Interviewer: What surface does this nanobody cover on its target, an HpaII family restriction endonuclease from Sphingobacteriaceae, or possibly one domain of it?

The target sequence is MYIFVTMLQGLKALYIVIRNGEAICFETNLRAFVRKFEEIEGESRNFDFFYRKFKRERLFKLTLSGKEYTFQKLL

The starting nanobody is EVQLVESGGGLVQAGESLRLSCAASGSISSALLLGWYRQPPGKQREGVAAIIVNRYPMYAESVKGRFAISKANAKNTVYLQMNSLRPEDTAVYYCKVAFIGREYWGQGTQVTVSS

Designer: A largely hydrophobic patch: target Leu14, Ile18, Ala23, Phe26, Leu74 and Leu75, with polar contacts at Gln72 and Arg58. Numbering runs sequentially along each chain, without an antibody scheme. Every structure and effect here is computed by comparing predicted interfaces, and none is measured. Each trial makes swaps in the parent sequence, the best nanobody so far.

Interviewer: Trial 1 makes Asn54→Ser and Pro57→Leu in CDR2, with Lys96→Tyr and Arg102→Ser in CDR3. What do the old residues touch?

Designer: Lys96 sits near the like-charged target Arg58; the others have no steady contact. Predicted binding is stronger, so this becomes the parent sequence. Leu57 lies against target Tyr2 and Phe4 and forms backbone hydrogen bonds with Ile3 and Val5. Tyr96 meets target Leu75 and bonds to its backbone, while the serines only graze the target. Replacing proline frees a backbone NH, and losing lysine may relieve repulsion, but no swap earns the credit alone.

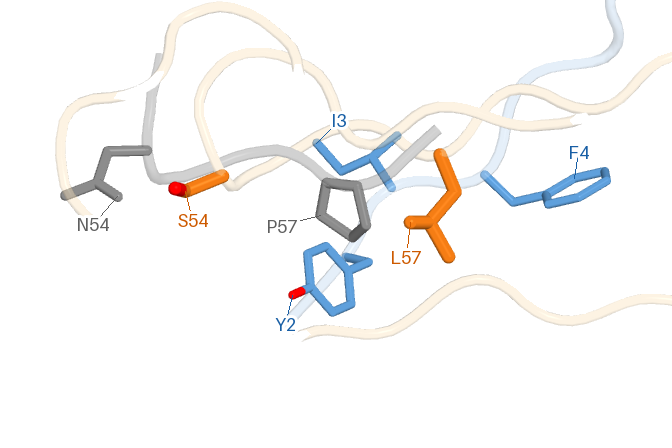
Pro57→Leu and Asn54→Ser beside target Tyr2, Ile3 and Phe4, with old side chains gray, new ones orange and target residues blue. Only one of the repeated predictions is pictured each time, with dashes for its possible hydrogen bonds; the discussion ignores those that don't recur across predictions.

Interviewer: What about Ala98→Val and Phe99→Leu in CDR3 for trial 2?

Designer: Ala98 rests on target Leu74, and Phe99 makes a backbone hydrogen bond with target Gln72. The variant is expected to be a weaker binder. Both contacts survive, though binder Leu33 loses target Leu14, so the cause is unclear.

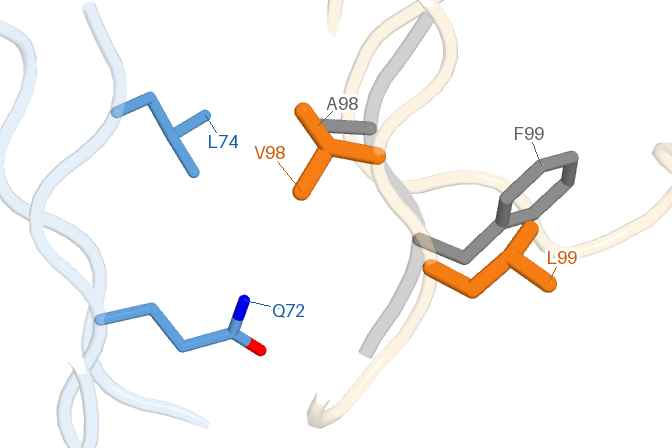
Ala98→Val and Phe99→Leu near target Gln72 and Leu74.

Interviewer: Trial 3 pairs Leu32→Val in CDR1 with Ser54→Trp.

Designer: Leu32 leans on target Ile16, and Ser54 brushes target Tyr2. Predicted binding is weaker. Both replacements make only faint contacts, although binder Val53 gains some. Valine may be too short to fill its space.

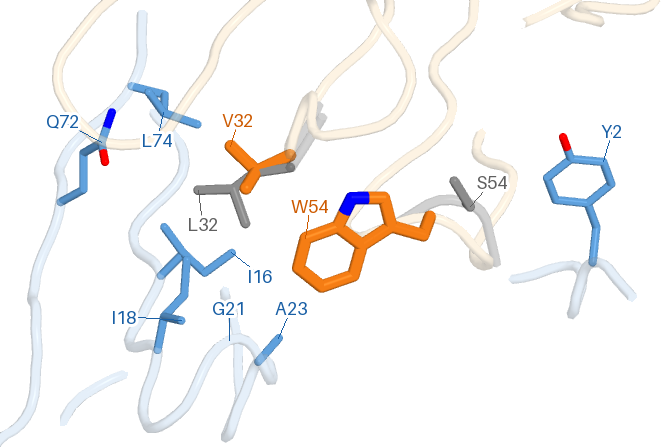
Leu32→Val and Ser54→Trp among target Tyr2, Ile16, Ile18, Ala23 and Leu74.

Interviewer: And trial 4, Arg55→Tyr in CDR2 with Tyr96→Trp?

Designer: Arg55 touches target Ile3 and pairs with its backbone; Tyr96 holds target Leu75. A weaker binder is expected. Tyr55 has no steady contact, and Trp96 keeps the packing without the hydrogen bond. Either swap could be responsible.

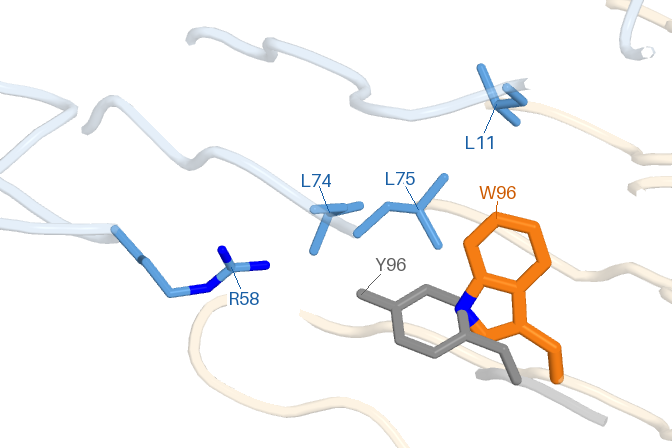
Tyr96→Trp near target Leu11, Arg58, Leu74 and Leu75.

Interviewer: Trial 5 tries Arg55→Thr alone.

Designer: That again changes the partner of target Ile3, and predicted binding is weaker. Thr55 merely skims target Met1 and Tyr2. Both replacements tried here lose the backbone pairing, suggesting that arginine's long side chain helps seat it.

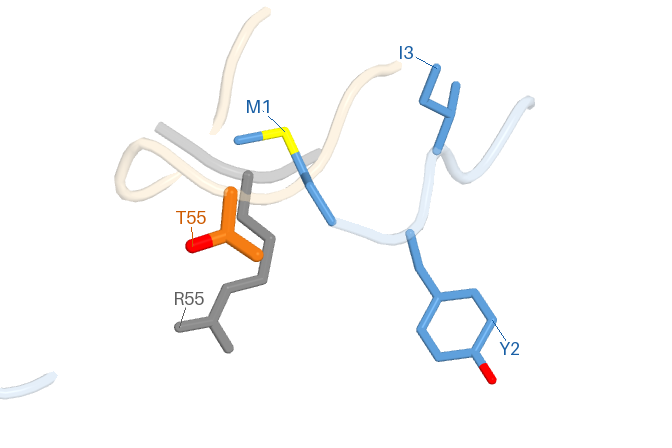
Arg55→Thr beside target Met1, Tyr2 and Ile3.

Interviewer: How does trial 6 fare, with Tyr59→Phe in CDR2 and Ser102→Phe?

Designer: Tyr59 lies against target Phe4, and Ser102 grazes target Gln72. Predicted binding is about the same, and the parent sequence stays. Phe59 keeps Phe4 and adds a backbone bond with target Leu8, while Phe102 remains peripheral. Neither hydroxyl seems essential.

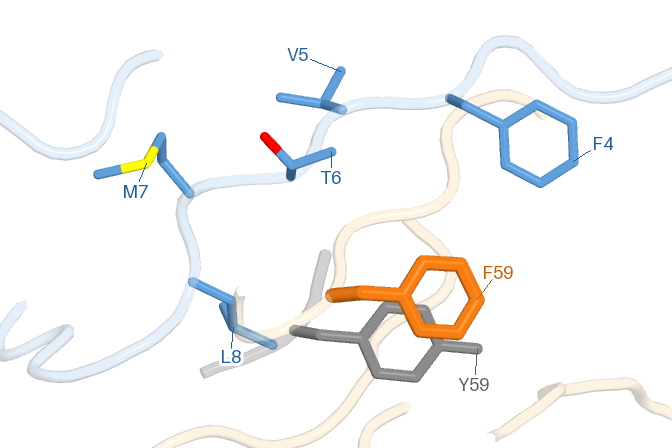
Tyr59→Phe alongside target Phe4 through Leu8.

Interviewer: Trial 7 is Leu32→Phe.

Designer: Leu32 is the contact for target Ile16. This is expected to be a much weaker binder. Phe32 reaches target Ile18 instead, and binder Tyr96 and Gly101 lose their holds on target Leu75 and Gln72. The ring is probably too bulky, unsettling CDR3.

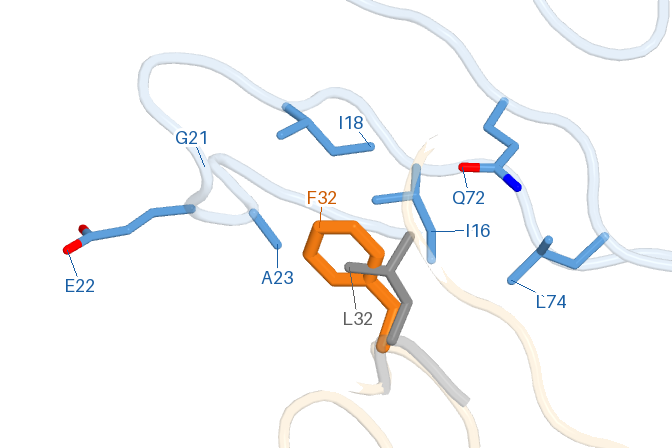
Leu32→Phe near target Ile16, Ile18, Gln72 and Leu74.

Interviewer: Trial 8 combines Leu32→Ala, Met58→Ile, Phe99→Val and Gly101→Asn.

Designer: Leu32 meets target Ile16, Met58 in CDR2 covers target Val5, Leu11 and Thr28, and the other two make backbone bonds with target Gln72. Predicted binding is far weaker. The nanobody cannot be placed reliably, so no single swap can be blamed.

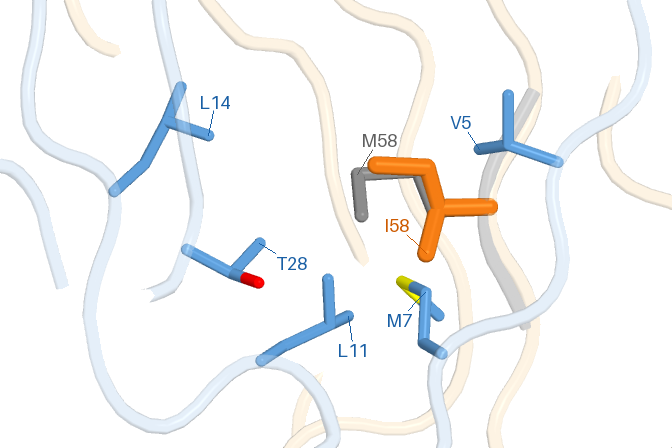
Met58→Ile, overlaid on the parent sequence's pose, near target Val5, Leu11 and Thr28.

Interviewer: What happens with Leu57→Trp in trial 9?

Designer: Leu57 contacts the target from Tyr2 to Val5, using side chain and backbone. With tryptophan, predicted binding is weaker. It rests only on target Met1, and the backbone bonds disappear. The large ring probably cannot fit while the backbones pair.

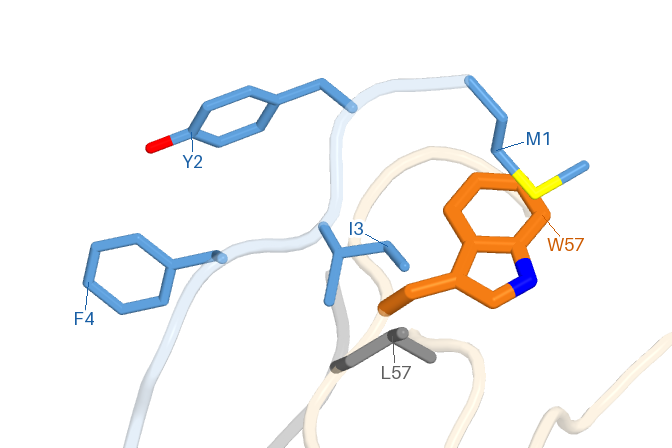
Leu57→Trp beside target Met1, Tyr2, Ile3 and Phe4.

Interviewer: Trial 10 brings Tyr59→Lys and Tyr96→Phe.

Designer: The tyrosines touch target Phe4 and Leu75, respectively. Predicted binding is essentially unchanged, so the parent sequence stands. Lys59 trades Phe4 for a backbone bond with target Leu8. Phe96 still meets Leu75, whose backbone now bonds to binder Glu103, perhaps compensating for the missing hydroxyl.

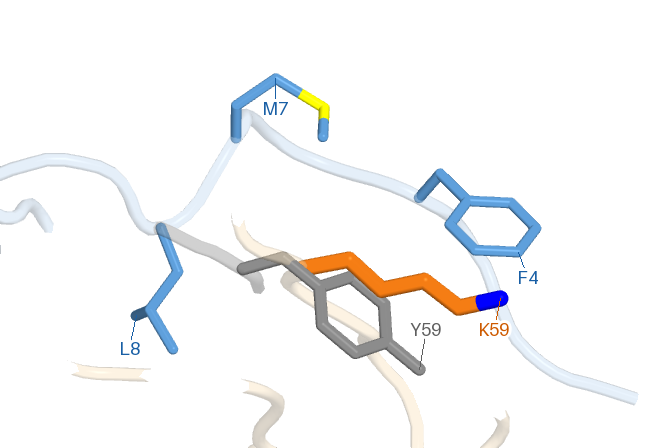
Tyr59→Lys near target Phe4, Met7 and Leu8.

Interviewer: And Ser54→Gly, Tyr56→Leu, Leu57→Ile and Tyr59→Met, all in CDR2, for trial 11?

Designer: Ser54 brushes target Tyr2, Tyr56 touches target Ile3 and Phe26, Leu57 pairs with the target backbone, and Tyr59 meets target Phe4. The result is expected to be a weaker binder. Leu56 keeps its partners and adds target Val5, but Gly54 loses contact, and Ile57 and Met59 touch only lightly. The lost pairing at 57 is a plausible cause.

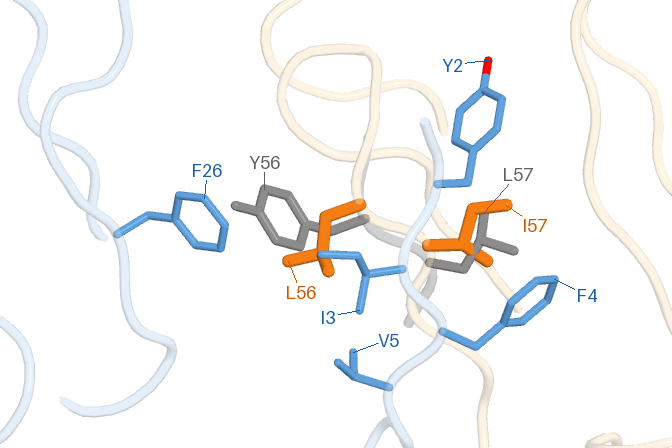
Leu57→Ile and Tyr56→Leu near target Tyr2 through Val5 and Phe26.

Interviewer: Trial 12 makes Leu32→Ile and Met58→Tyr.

Designer: Leu32 sits on target Ile16, and Met58 on target Val5, Leu11 and Thr28. Predicted binding is stronger, and both swaps enter the parent sequence. Ile32 meets target Leu74, Tyr58 spreads over target Met7, Gly10 and Leu11, and binder Glu103 bonds to the target Leu75 backbone. Isoleucine retains leucine's size, and the ring may cover the target loop better, though their effects cannot be separated.

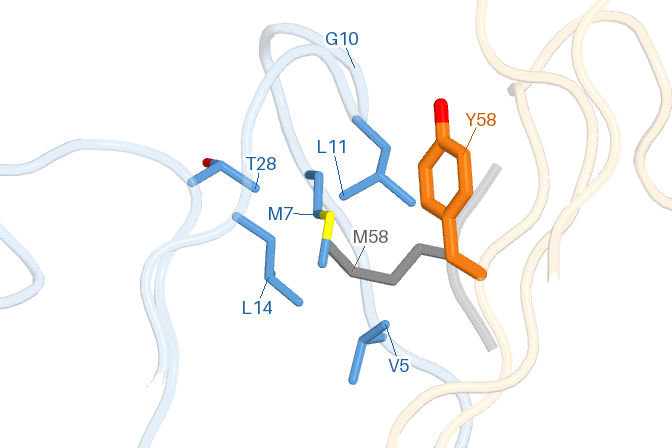
Met58→Tyr among target Val5, Met7, Gly10, Leu11 and Thr28.

Interviewer: What about trial 13, Ala50→Val and Leu57→Val in CDR2?

Designer: Ala50 grazes target Leu11, while Leu57 still holds target Tyr2 through Val5. A far weaker binder is expected. The pose shifts, Val50 skims target Leu8, Val57 has no steady contact, and binder Arg55 loses its backbone bond. Tryptophan, isoleucine and valine all lose the pairing at 57, so leucine's shape seems important, although Val50 may contribute here.

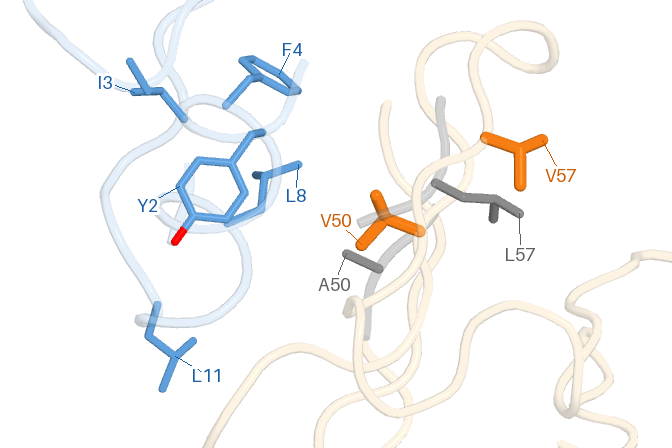
Leu57→Val and Ala50→Val near target Tyr2, Phe4, Leu8 and Leu11.

Interviewer: Trial 14 has Leu33→Phe and Leu34→Val in CDR1, plus Ala98→Asn and Phe99→Tyr.

Designer: Leu33 contacts target Leu14 and Leu74, Leu34 has no steady partner, Ala98 touches target Leu74, and Phe99 bonds to target Gln72. Predicted binding is much weaker, and no dependable arrangement emerges. Added bulk and polarity beside Leu74 might clash, but that is conjecture.

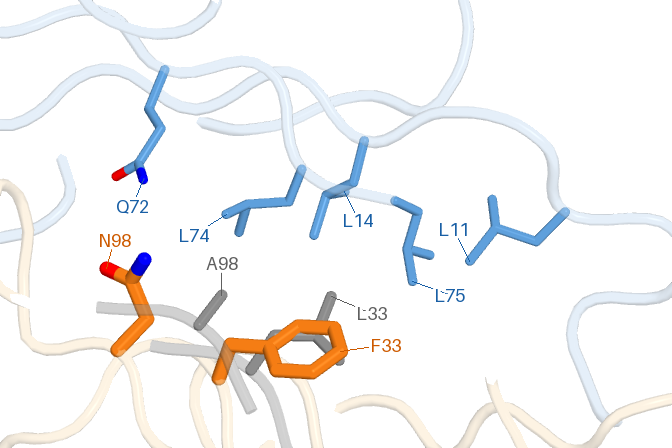
Leu33→Phe and Ala98→Asn near target Leu14, Leu74 and Leu75.

Interviewer: Trial 15 is Val53→Gly in CDR2.

Designer: Val53 rests against target Ala23. The variant is expected to be a stronger binder and becomes the parent sequence. Gly53 hardly reaches Ala23, but binder Ser54 now hydrogen-bonds to target Glu22, binder Ile52 meets target Leu8, and framework Gly47 pairs with the target Gln9 backbone. Glycine's small size or flexibility probably lets the loop resettle, outweighing lost contacts at binder Leu33 and Tyr37.

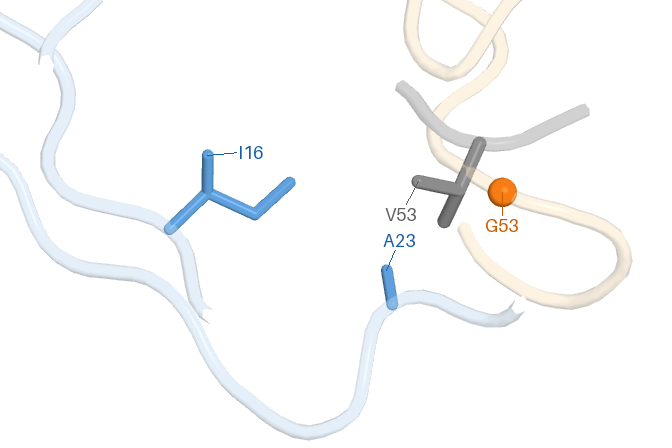
Val53→Gly near target Ile16 and Ala23.

Interviewer: And trial 16, with Ile32→Val, Ser54→Ala, Tyr56→Ile and Ser102→Thr?

Designer: Ile32 now touches target Ile16, Ile18 and Leu74, Ser54 bonds to target Glu22, Tyr56 meets target Ile3 and Phe26, and Ser102 brushes target Gln72. Predicted binding is far weaker, with no trustworthy placement. Trimming two hydrophobic contacts and removing a hydrogen-bonding hydroxyl may together be too much.

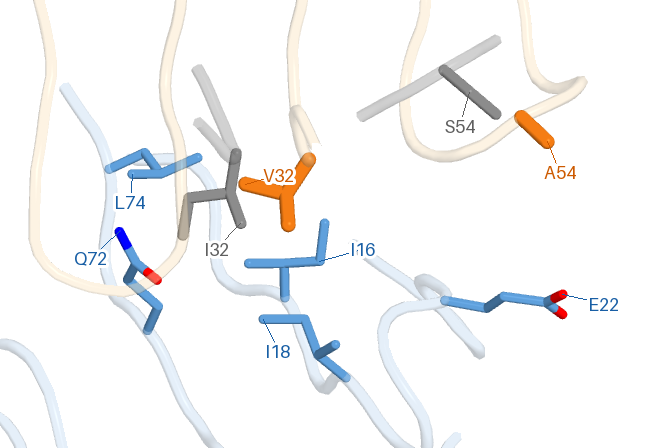
Ile32→Val and Ser54→Ala near target Ile16, Ile18, Glu22 and Leu74.

Interviewer: Which design is best overall?

Designer: The one from trial 15, carrying Leu32→Ile, Val53→Gly, Asn54→Ser, Pro57→Leu, Met58→Tyr, Lys96→Tyr and Arg102→Ser. Its interface is confidently modelled, and it is expected to be a far stronger binder than the start.

Its sequence is EVQLVESGGGLVQAGESLRLSCAASGSISSAILLGWYRQPPGKQREGVAAIIGSRYLYYAESVKGRFAISKANAKNTVYLQMNSLRPEDTAVYYCYVAFIGSEYWGQGTQVTVSS

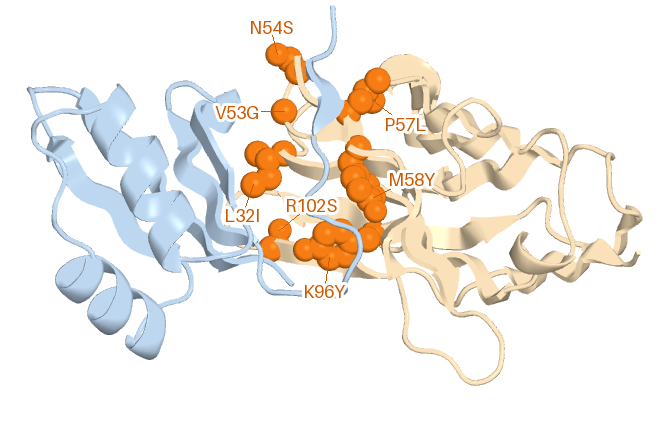
The final complex, with the target pale blue, the binder pale orange and side chains that differ from the start as orange spheres.

Interviewer: So what does this target want from a binder?

Designer: The predictions favor a CDR2 that pairs with the backbone of target Ile3 and Val5, using Arg55 and Leu57, flanked by tyrosines at 56 and 58. They favor glycine at 53, with Ser54 reaching target Glu22. Binder position 32 suits a medium aliphatic side chain against target Ile16, Ile18 and Leu74. Target Leu75 suits tyrosine or phenylalanine at binder 96, while CDR3 keeps its backbone bonds to target Gln72 and Glu103 its salt bridge with target Arg58. Binder positions 59 and 102 look tolerant.

They disfavor large rings at 32 or 57 and replacing Arg55. Less certainly, since these appear only alongside other swaps, they disfavor shortening 32, beta-branching at 57 and a positive charge at 96.